# Antibody variants against a Bradyrhizobium DUF6894 protein

The target is a DUF6894 domain-containing protein from Bradyrhizobium.

Target sequence: MATRYYFDIRNGEELYADRQGIELRDEETAAHEAMQSLLSMANDNPPLDKHNSLAFEVRTDQGPLFQVSLNRGITRR

Starting antibody Fv, with heavy chain (HC) and light chain (LC) each numbered sequentially: VH: EVQLVESGGGLVQPGGSLRLSCAASGFRIFFAGLNWVRQAPGKGLEWVSWITAFNGEPYYADSVKGRFTISRDNAKNSLSLQMNSLRDEDTAVYYCAKDPYSEIYRAMDVWGQGTTVTVSS VL: DIQMTQSPSSVSASVGDRVTITCRASQGISNPLAWYQQKPGKAPKFLIYAASRLASGVPSRFSGSGSGTDFTLTISSLQPEDFATYYCLQSYSNLLTFGGGTKVEIK

The predicted pose of the binder on its target:
Amino acid sequence: MATRYYFDIRNGEELYADRQGIELRDEETAAHEAMQSLLSMANDNPPLDKHNSLAFEVRTDQGPLFQVSLNRGITRR
Amino acid sequence: EVQLVESGGGLVQPGGSLRLSCAASGFRIFFAGLNWVRQAPGKGLEWVSWITAFNGEPYYADSVKGRFTISRDNAKNSLSLQMNSLRDEDTAVYYCAKDPYSEIYRAMDVWGQGTTVTVSS
Amino acid sequence: DIQMTQSPSSVSASVGDRVTITCRASQGISNPLAWYQQKPGKAPKFLIYAASRLASGVPSRFSGSGSGTDFTLTISSLQPEDFATYYCLQSYSNLLTFGGGTKVEIK
């Protein structure tokens, strides 16, 4: 039932591969963990201009599964 | 709530070995950088070792390299420090500390209460 | 290794005083610098990260500044609970380094 999920980190154009992965019960758990980690990173970052986007590109041994991303910007209206 | 609890400290003779543990709750350690920091009696803080989030790459202070091994057990959600060839100068309170996130900023934001290691003849 | 030189090693001050503590890095480190407060018998308390950003719940009388090699922690009006030892930490390198500490004592 458990599947090994890999959490590659995309920071702008750079991709940092997760070579270890972690066994999680299902895809919903993997998405939850990725989102919580991403939100924690965003809460601790300085605002504006340094990181246009940050994402986890989640995969299994069978290939890419989904992406969780956060984009920061100011839109003047 | 995020918590870290150290254990495994004690009295040991020079040349001996000791294994410290740090039990984490409120987060999965796989997603965070984790540190060991020590403080000798009456002295300042000294960083000892850390292990990265995800790939779990270890780094060591020169004073402990080759003698200490940091490791983590993602299934048990615990961090360990194996200490071999202990010396009098390794006497300290040992703290486990968590980074807020490992990839952008590392600032040990959550600390355990410490466990005391005494190396004495 | 990046060495952190913290000064002064101690300071005697009165409640209400402005206290400034400095850390100098042996090489440029941009801004991954943190400050911690430690009271006797307790674990360090996280005060400041990224040189100048206050951690959650830290009083506004604490401020941090600097970049590159020279960093400061300022307590604008010292309170009784601020008597403690303060440490800087660089995390620019994968080999982290604390400053030697600054003890703030009652005069």

Every structure and binding outcome here comes from computation rather than experiment.

## The aromatic patch and its rim

The first variant, HC p.Phe31Ala/p.Phe54Leu, is a large setback for predicted binding. In the parent sequence, HC Phe31 of CDR-H1 rests against target Phe7 and the helical residues Glu33 and Ser37. HC Phe54 of CDR-H2 meets the same target Phe7, along with Ile9, Asp18 and Phe56.

Alanine removes one ring, and leucine replaces the other with a smaller, branched group. The variant has no reliable modelled placement on the target, so lost hydrophobic packing is an inference, and the blame cannot be divided between the mutations.

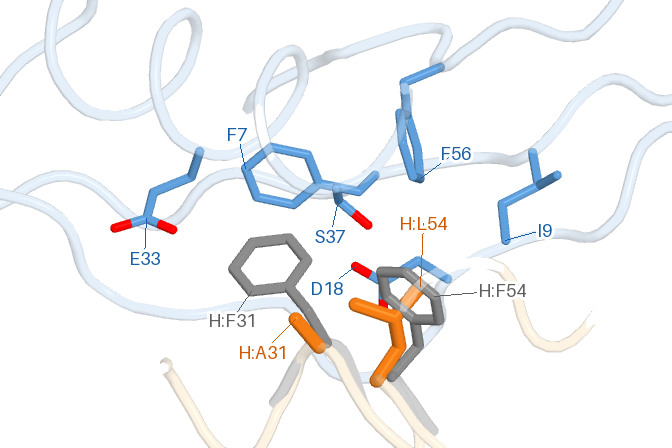
HC p.Phe31Ala/p.Phe54Leu is overlaid on the parent pose, with old side chains gray, new ones orange, and target Phe7, Ile9, Asp18, Glu33, Ser37 and Phe56 blue. In every panel, a dashed line is a polar contact in that particular model; the text counts only contacts that most of the models share.

The predicted affinity of the HC p.Arg28Trp variant sinks below that of the parent sequence. HC Arg28, in CDR-H1, lies against target Glu33 and forms a salt bridge with it. Tryptophan offers a broad surface but no positive charge to pair with the carboxylate. Its own contacts are uncertain, but the result suggests that bulk is a poor substitute for complementary charge here.

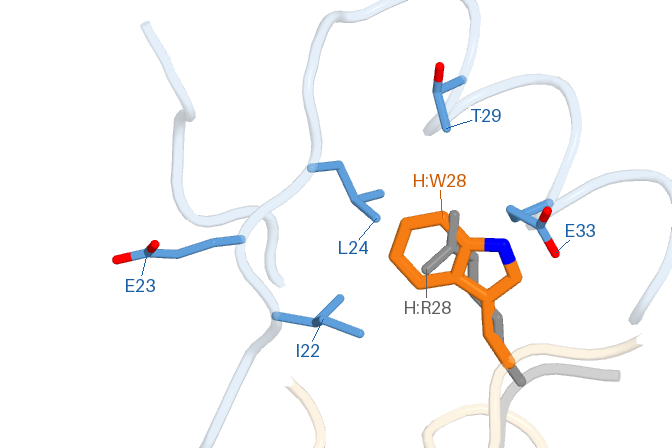
HC p.Arg28Trp is shown with target Ile22, Glu23, Leu24, Thr29 and Glu33.

HC p.Phe31Leu yields a binder expected to grip the target far less firmly than the parent sequence does. This variant isolates the ring that touches target Phe7, Glu33 and Ser37, and no dependable complex emerges without it. Leucine is often considered a conservative replacement for phenylalanine, but it is shorter and lacks a flat aromatic face. Hydrophobicity alone is apparently not enough at this position.

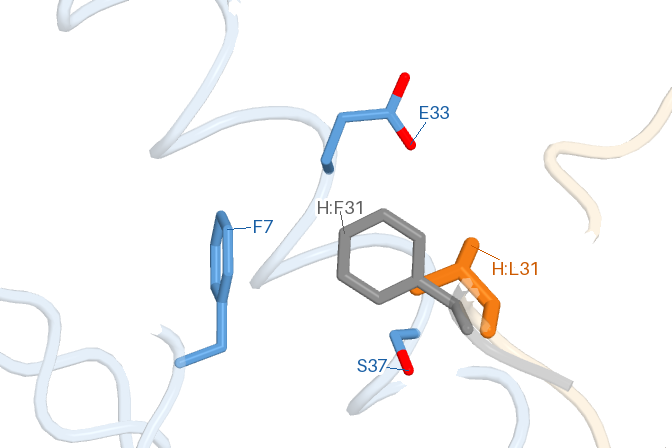
HC p.Phe31Leu is overlaid on the parent pose beside target Phe7, Glu33 and Ser37.

For HC p.Phe30Thr/p.Ile104Val, the affinity prediction is a steep decline from the parent sequence. HC Phe30 of CDR-H1 covers target Gly21 and Ile22, where a loop runs into a strand, whereas HC Ile104 of CDR-H3 only grazes target Asn45.

Glycine leaves the backbone exposed for a ring to lie on, and threonine would cover much less of that surface. Position 30 is therefore the likelier source of the loss, although neither mutation is tested alone and the new side chains cannot be placed with confidence.

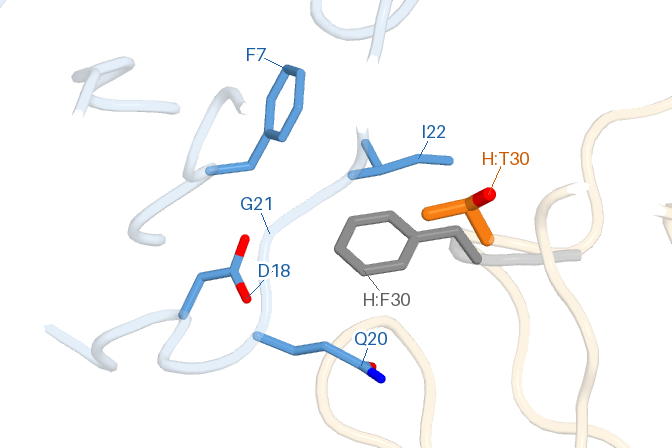
HC p.Phe30Thr is overlaid on the parent pose near target Phe7, Asp18, Gln20, Gly21 and Ile22.

## CDR-H2 and the neighbouring loops

Following HC p.Asn55Tyr, the antibody is predicted to bind much more weakly than the parent sequence. HC Asn55, in CDR-H2, hydrogen-bonds to the backbone of target Ala17, Arg19 and Gln20 while nestling against Asp18 and Arg19. A compact amide can both donate and accept hydrogen bonds, which suits an exposed loop. Tyrosine carries its polar group at the far end of a large ring and probably cannot reproduce that fit, though its binding geometry is unresolved.

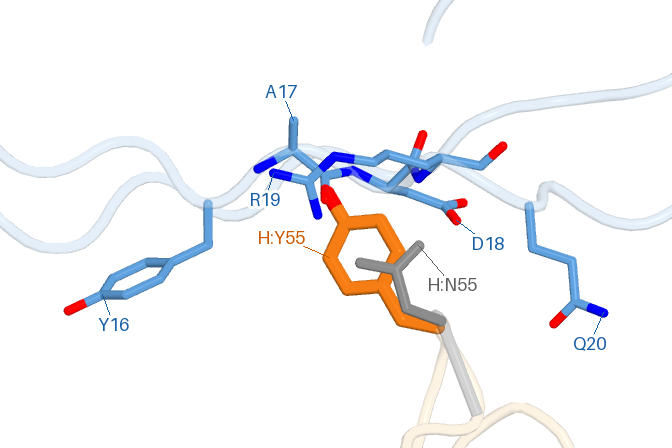
HC p.Asn55Tyr is overlaid on the parent pose alongside target Tyr16 through Gln20.

HC p.Phe31Leu/p.Glu103Pro amounts to a predicted setback relative to the parent sequence. The ring against target Phe7, Glu33 and Ser37 is again removed, while HC Glu103 of CDR-H3 has no consistent target contact to lose. The drop is smaller than with leucine alone, so proline may compensate a little, perhaps by restricting the loop's shape. With no trustworthy structure for this variant, the contacts cannot confirm that.

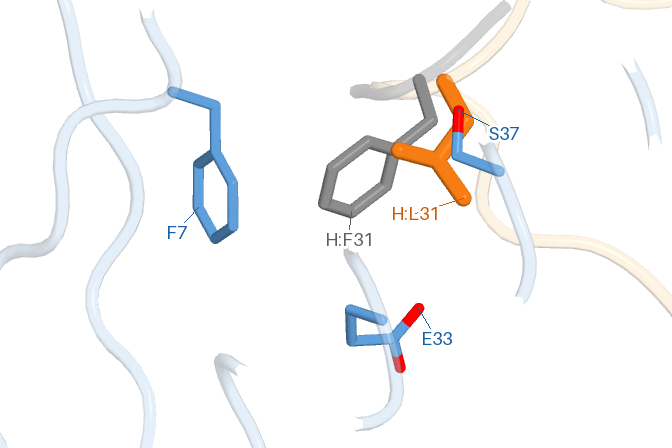
HC p.Phe31Leu is superimposed on the parent pose with target Phe7, Glu33 and Ser37.

The computed affinity of the HC p.Phe30His/p.Asn55His variant stays about level with that of the parent sequence. HC His30 still covers target Gly21 and Ile22 and adds a hydrogen bond to Asp18. HC His55 gives up the asparagine's backbone hydrogen bonds and only brushes target Ala17, Asp18 and Arg19. Elsewhere, framework residue HC Asn74 gains a hydrogen bond to the backbone of target Gly21.

A plausible reading is that gains offset losses: histidine preserves a flat ring at position 30 and is easier to accommodate than tyrosine at position 55. Neither mutation is carried forward.

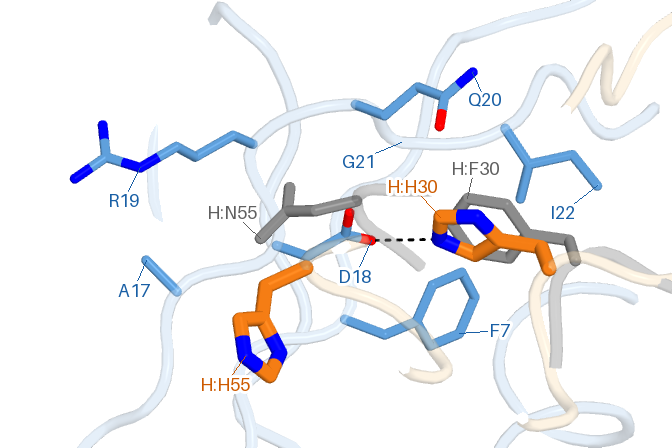
HC p.Phe30His/p.Asn55His is shown with target Phe7 and Ala17 through Ile22.

HC p.Pro58Thr yields a binder modelled to hold the target more firmly than the parent sequence does. Neither residue makes steady contact with the target from this CDR-H2 position. Elsewhere, HC Tyr105 shifts its packing from target Asn45 to Asp44, and HC Asn55 no longer leans on target Asp18.

These small changes do not explain the gain. Proline constrains the backbone, so replacing it may let the loop settle more favorably. HC Thr58 becomes part of the parent sequence.

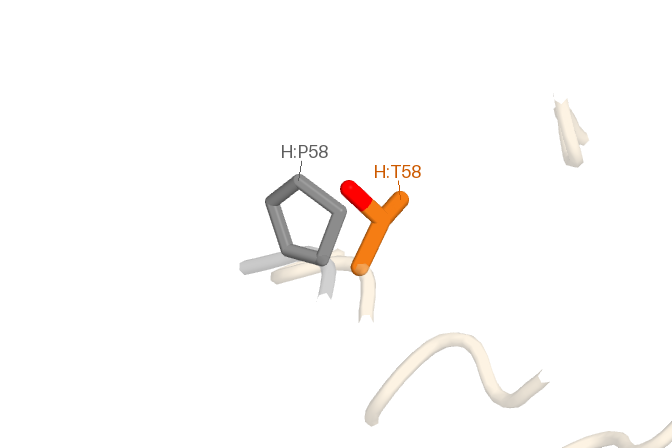
HC p.Pro58Thr is shown with no target residue near enough to be drawn.

## The target helix and the loops around it

After HC p.Tyr101Phe, the antibody is expected to bind about as strongly as the parent sequence. HC Tyr101, in CDR-H3, makes only glancing contact with Ser40, Met41 and Asp44 on the target helix. Phenylalanine, which lacks the hydroxyl, settles against hydrophobic target Ile9 and Met41. The hydroxyl thus seems dispensable in this background, but removing it brings no clear benefit, and tyrosine stays.

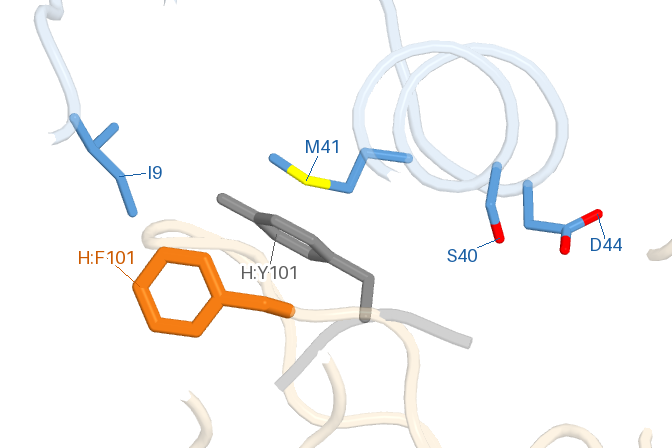
HC p.Tyr101Phe is shown with target Ile9, Ser40, Met41 and Asp44.

The prediction for HC p.Phe30Met/p.Tyr105Leu is a major setback against the parent sequence. Beforehand, HC Phe30 lies over target Gly21 and Ile22, while HC Tyr105 of CDR-H3 presses against target Asp44 and hydrogen-bonds to its backbone. Methionine replaces a rigid ring with a flexible chain, and leucine has no side-chain group for hydrogen bonding. Either loss could matter, and the variant gives no convincing complex from which to judge.

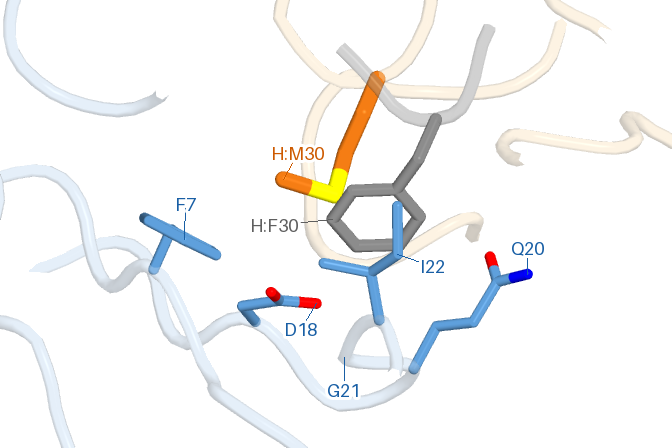
HC p.Phe30Met is shown with target Phe7, Asp18, Gln20, Gly21 and Ile22.

The modelled affinity of the HC p.Tyr101Glu variant falls below that of the parent sequence. In place of tyrosine's light contacts with target Ser40, Met41 and Asp44, glutamate hydrogen-bonds to target Ser37 and lies against Ser40. HC Phe31 also gains packing against target Ser37, but HC Asn55 loses its hydrogen bond to the backbone of target Gln20.

A new hydrogen bond does not guarantee a gain. Here it is probably outweighed by the loss of a ring and the arrival of a negative charge near target Asp44.

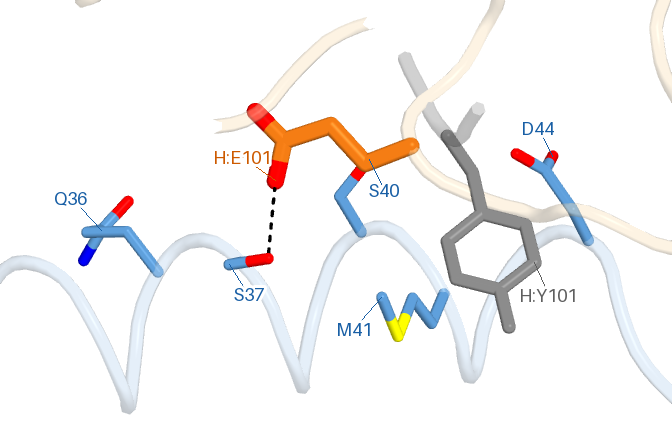
HC p.Tyr101Glu is shown with target Gln36, Ser37, Ser40, Met41 and Asp44.

For HC p.Asn55Tyr, now in the HC Thr58 background, predicted affinity declines sharply from the parent sequence. The asparagine being replaced still hydrogen-bonds to the backbone of target Ala17, Arg19 and Gln20, and the tyrosine variant again finds no well-defined binding arrangement. The same result in two backgrounds strengthens the inference that tyrosine fits this loop poorly.

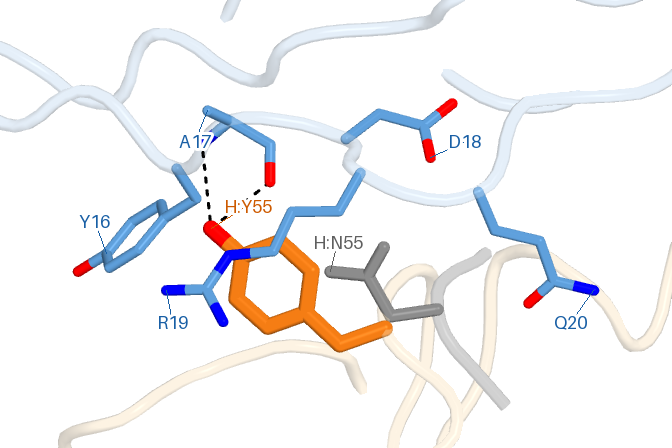
HC p.Asn55Tyr is shown beside target Tyr16, Ala17, Asp18, Arg19 and Gln20.

Following HC p.Pro100Ser, the antibody is predicted to bind more strongly than the parent sequence. The CDR-H3 proline only skims target Ser40 and Asp44, and serine likewise only skims Asp44. The larger changes lie elsewhere. HC Tyr101 gains packing and a backbone hydrogen bond with target Asp44, and HC Phe31 gains packing against target Ser37, while HC Tyr105 stops leaning on target Asp44.

Removing proline may free the loop to seat the neighbouring residue better. HC Ser100 joins Thr58 in the parent sequence.

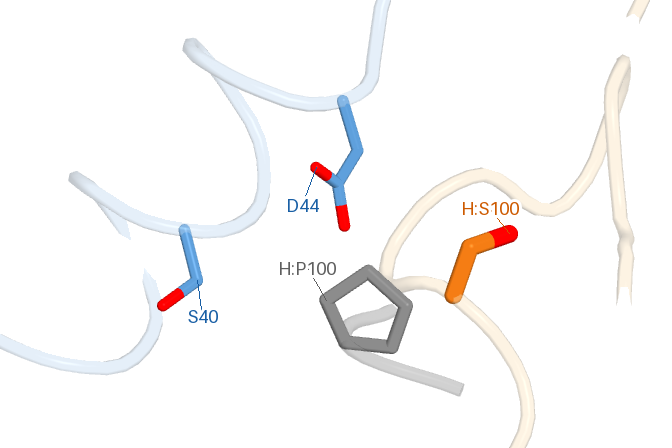
HC p.Pro100Ser is shown with target Ser40 and Asp44.

HC p.Glu57Asp/p.Ser100Met is a predicted improvement on the parent sequence. HC Glu57 of CDR-H2 has no stable partner on the target, but the shorter Asp57 forms a salt bridge with target Arg19. The charge is unchanged, so the difference presumably lies in where the carboxylate sits.

HC Met100 reaches farther than serine and packs against target Asp44, while HC Ser102 loses its packing there. Both new contacts could contribute, and neither mutation can take sole credit. Both are carried forward.

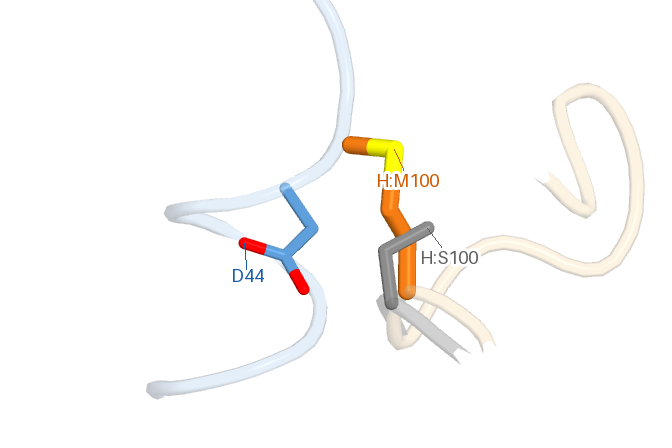
HC p.Ser100Met is shown beside target Asp44.

The expected affinity of the HC p.Tyr101Asp/p.Tyr105Leu variant drops far below that of the parent sequence. By now HC Tyr101 is seated against target Ser40, Met41 and Asp44, with backbone hydrogen bonds to Asp44 and Asn45. HC Tyr105 has only marginal contact with target Asn45 and Pro46.

Aspartate would remove the well-seated ring and put an acid near target Asp44, which agrees with the glutamate result. That explanation remains tentative, since the variant cannot be placed reliably and leucine at position 105 is never tested alone.

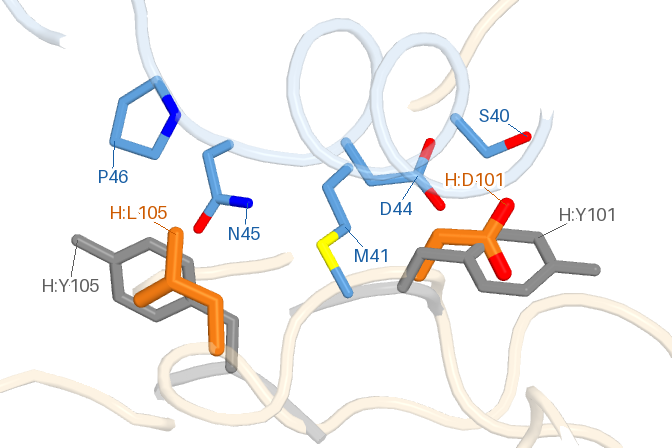
HC p.Tyr101Asp/p.Tyr105Leu is overlaid on the parent pose with target Ser40, Met41, Asp44, Asn45 and Pro46.

## The whole interface

The best design differs from the start by HC p.Glu57Asp/p.Pro58Thr/p.Pro100Met. Its predicted binding is far stronger than that of the starting antibody, and its interface is modelled with confidence.

Final antibody Fv: VH: EVQLVESGGGLVQPGGSLRLSCAASGFRIFFAGLNWVRQAPGKGLEWVSWITAFNGDTYYADSVKGRFTISRDNAKNSLSLQMNSLRDEDTAVYYCAKDMYSEIYRAMDVWGQGTTVTVSS VL: DIQMTQSPSSVSASVGDRVTITCRASQGISNPLAWYQQKPGKAPKFLIYAASRLASGVPSRFSGSGSGTDFTLTISSLQPEDFATYYCLQSYSNLLTFGGGTKVEIK

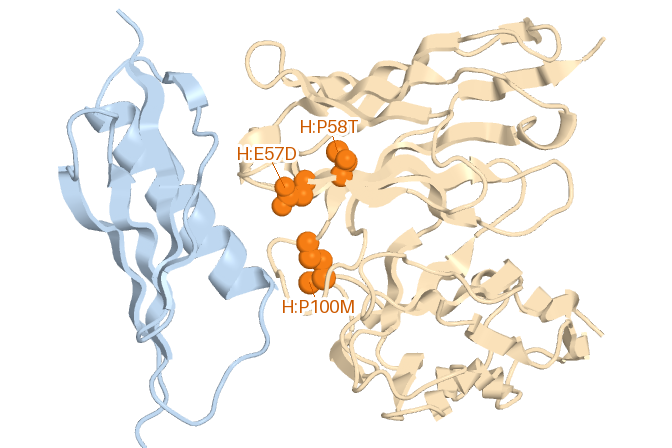
The final complex shows the target in pale blue and the antibody in pale orange, with side chains that differ from the start as orange spheres.

The predictions favor aromatic rings over the target's strand residues: HC Phe31 and Phe54 around target Phe7, and HC Phe30 over target Gly21 and Ile22. The evidence is clearest at position 31, where even leucine is costly. Positions 30 and 54 change only in combinations, one of which tolerates histidine at 30.

Around these rings, they favor matched polar groups. HC Arg28 pairs with target Glu33, HC Asp57 pairs with target Arg19, and the compact HC Asn55 hydrogen-bonds to the backbone of target Ala17 and Arg19.

At the end of the target helix, they favor an uncharged aromatic residue at HC position 101, with HC Met100 beside it against target Asp44. HC Ser102 hydrogen-bonds to target Asn45, and LC Arg53 rests on target Pro46 and Pro47, although neither position is varied. HC Asp109 lies close to target Asp44, a possible repulsion that remains untested.

The predictions argue against proline at HC positions 58 and 100, tryptophan at 28, tyrosine at 55, an acid at 101, and replacing the contacting aromatic rings with smaller or aliphatic side chains.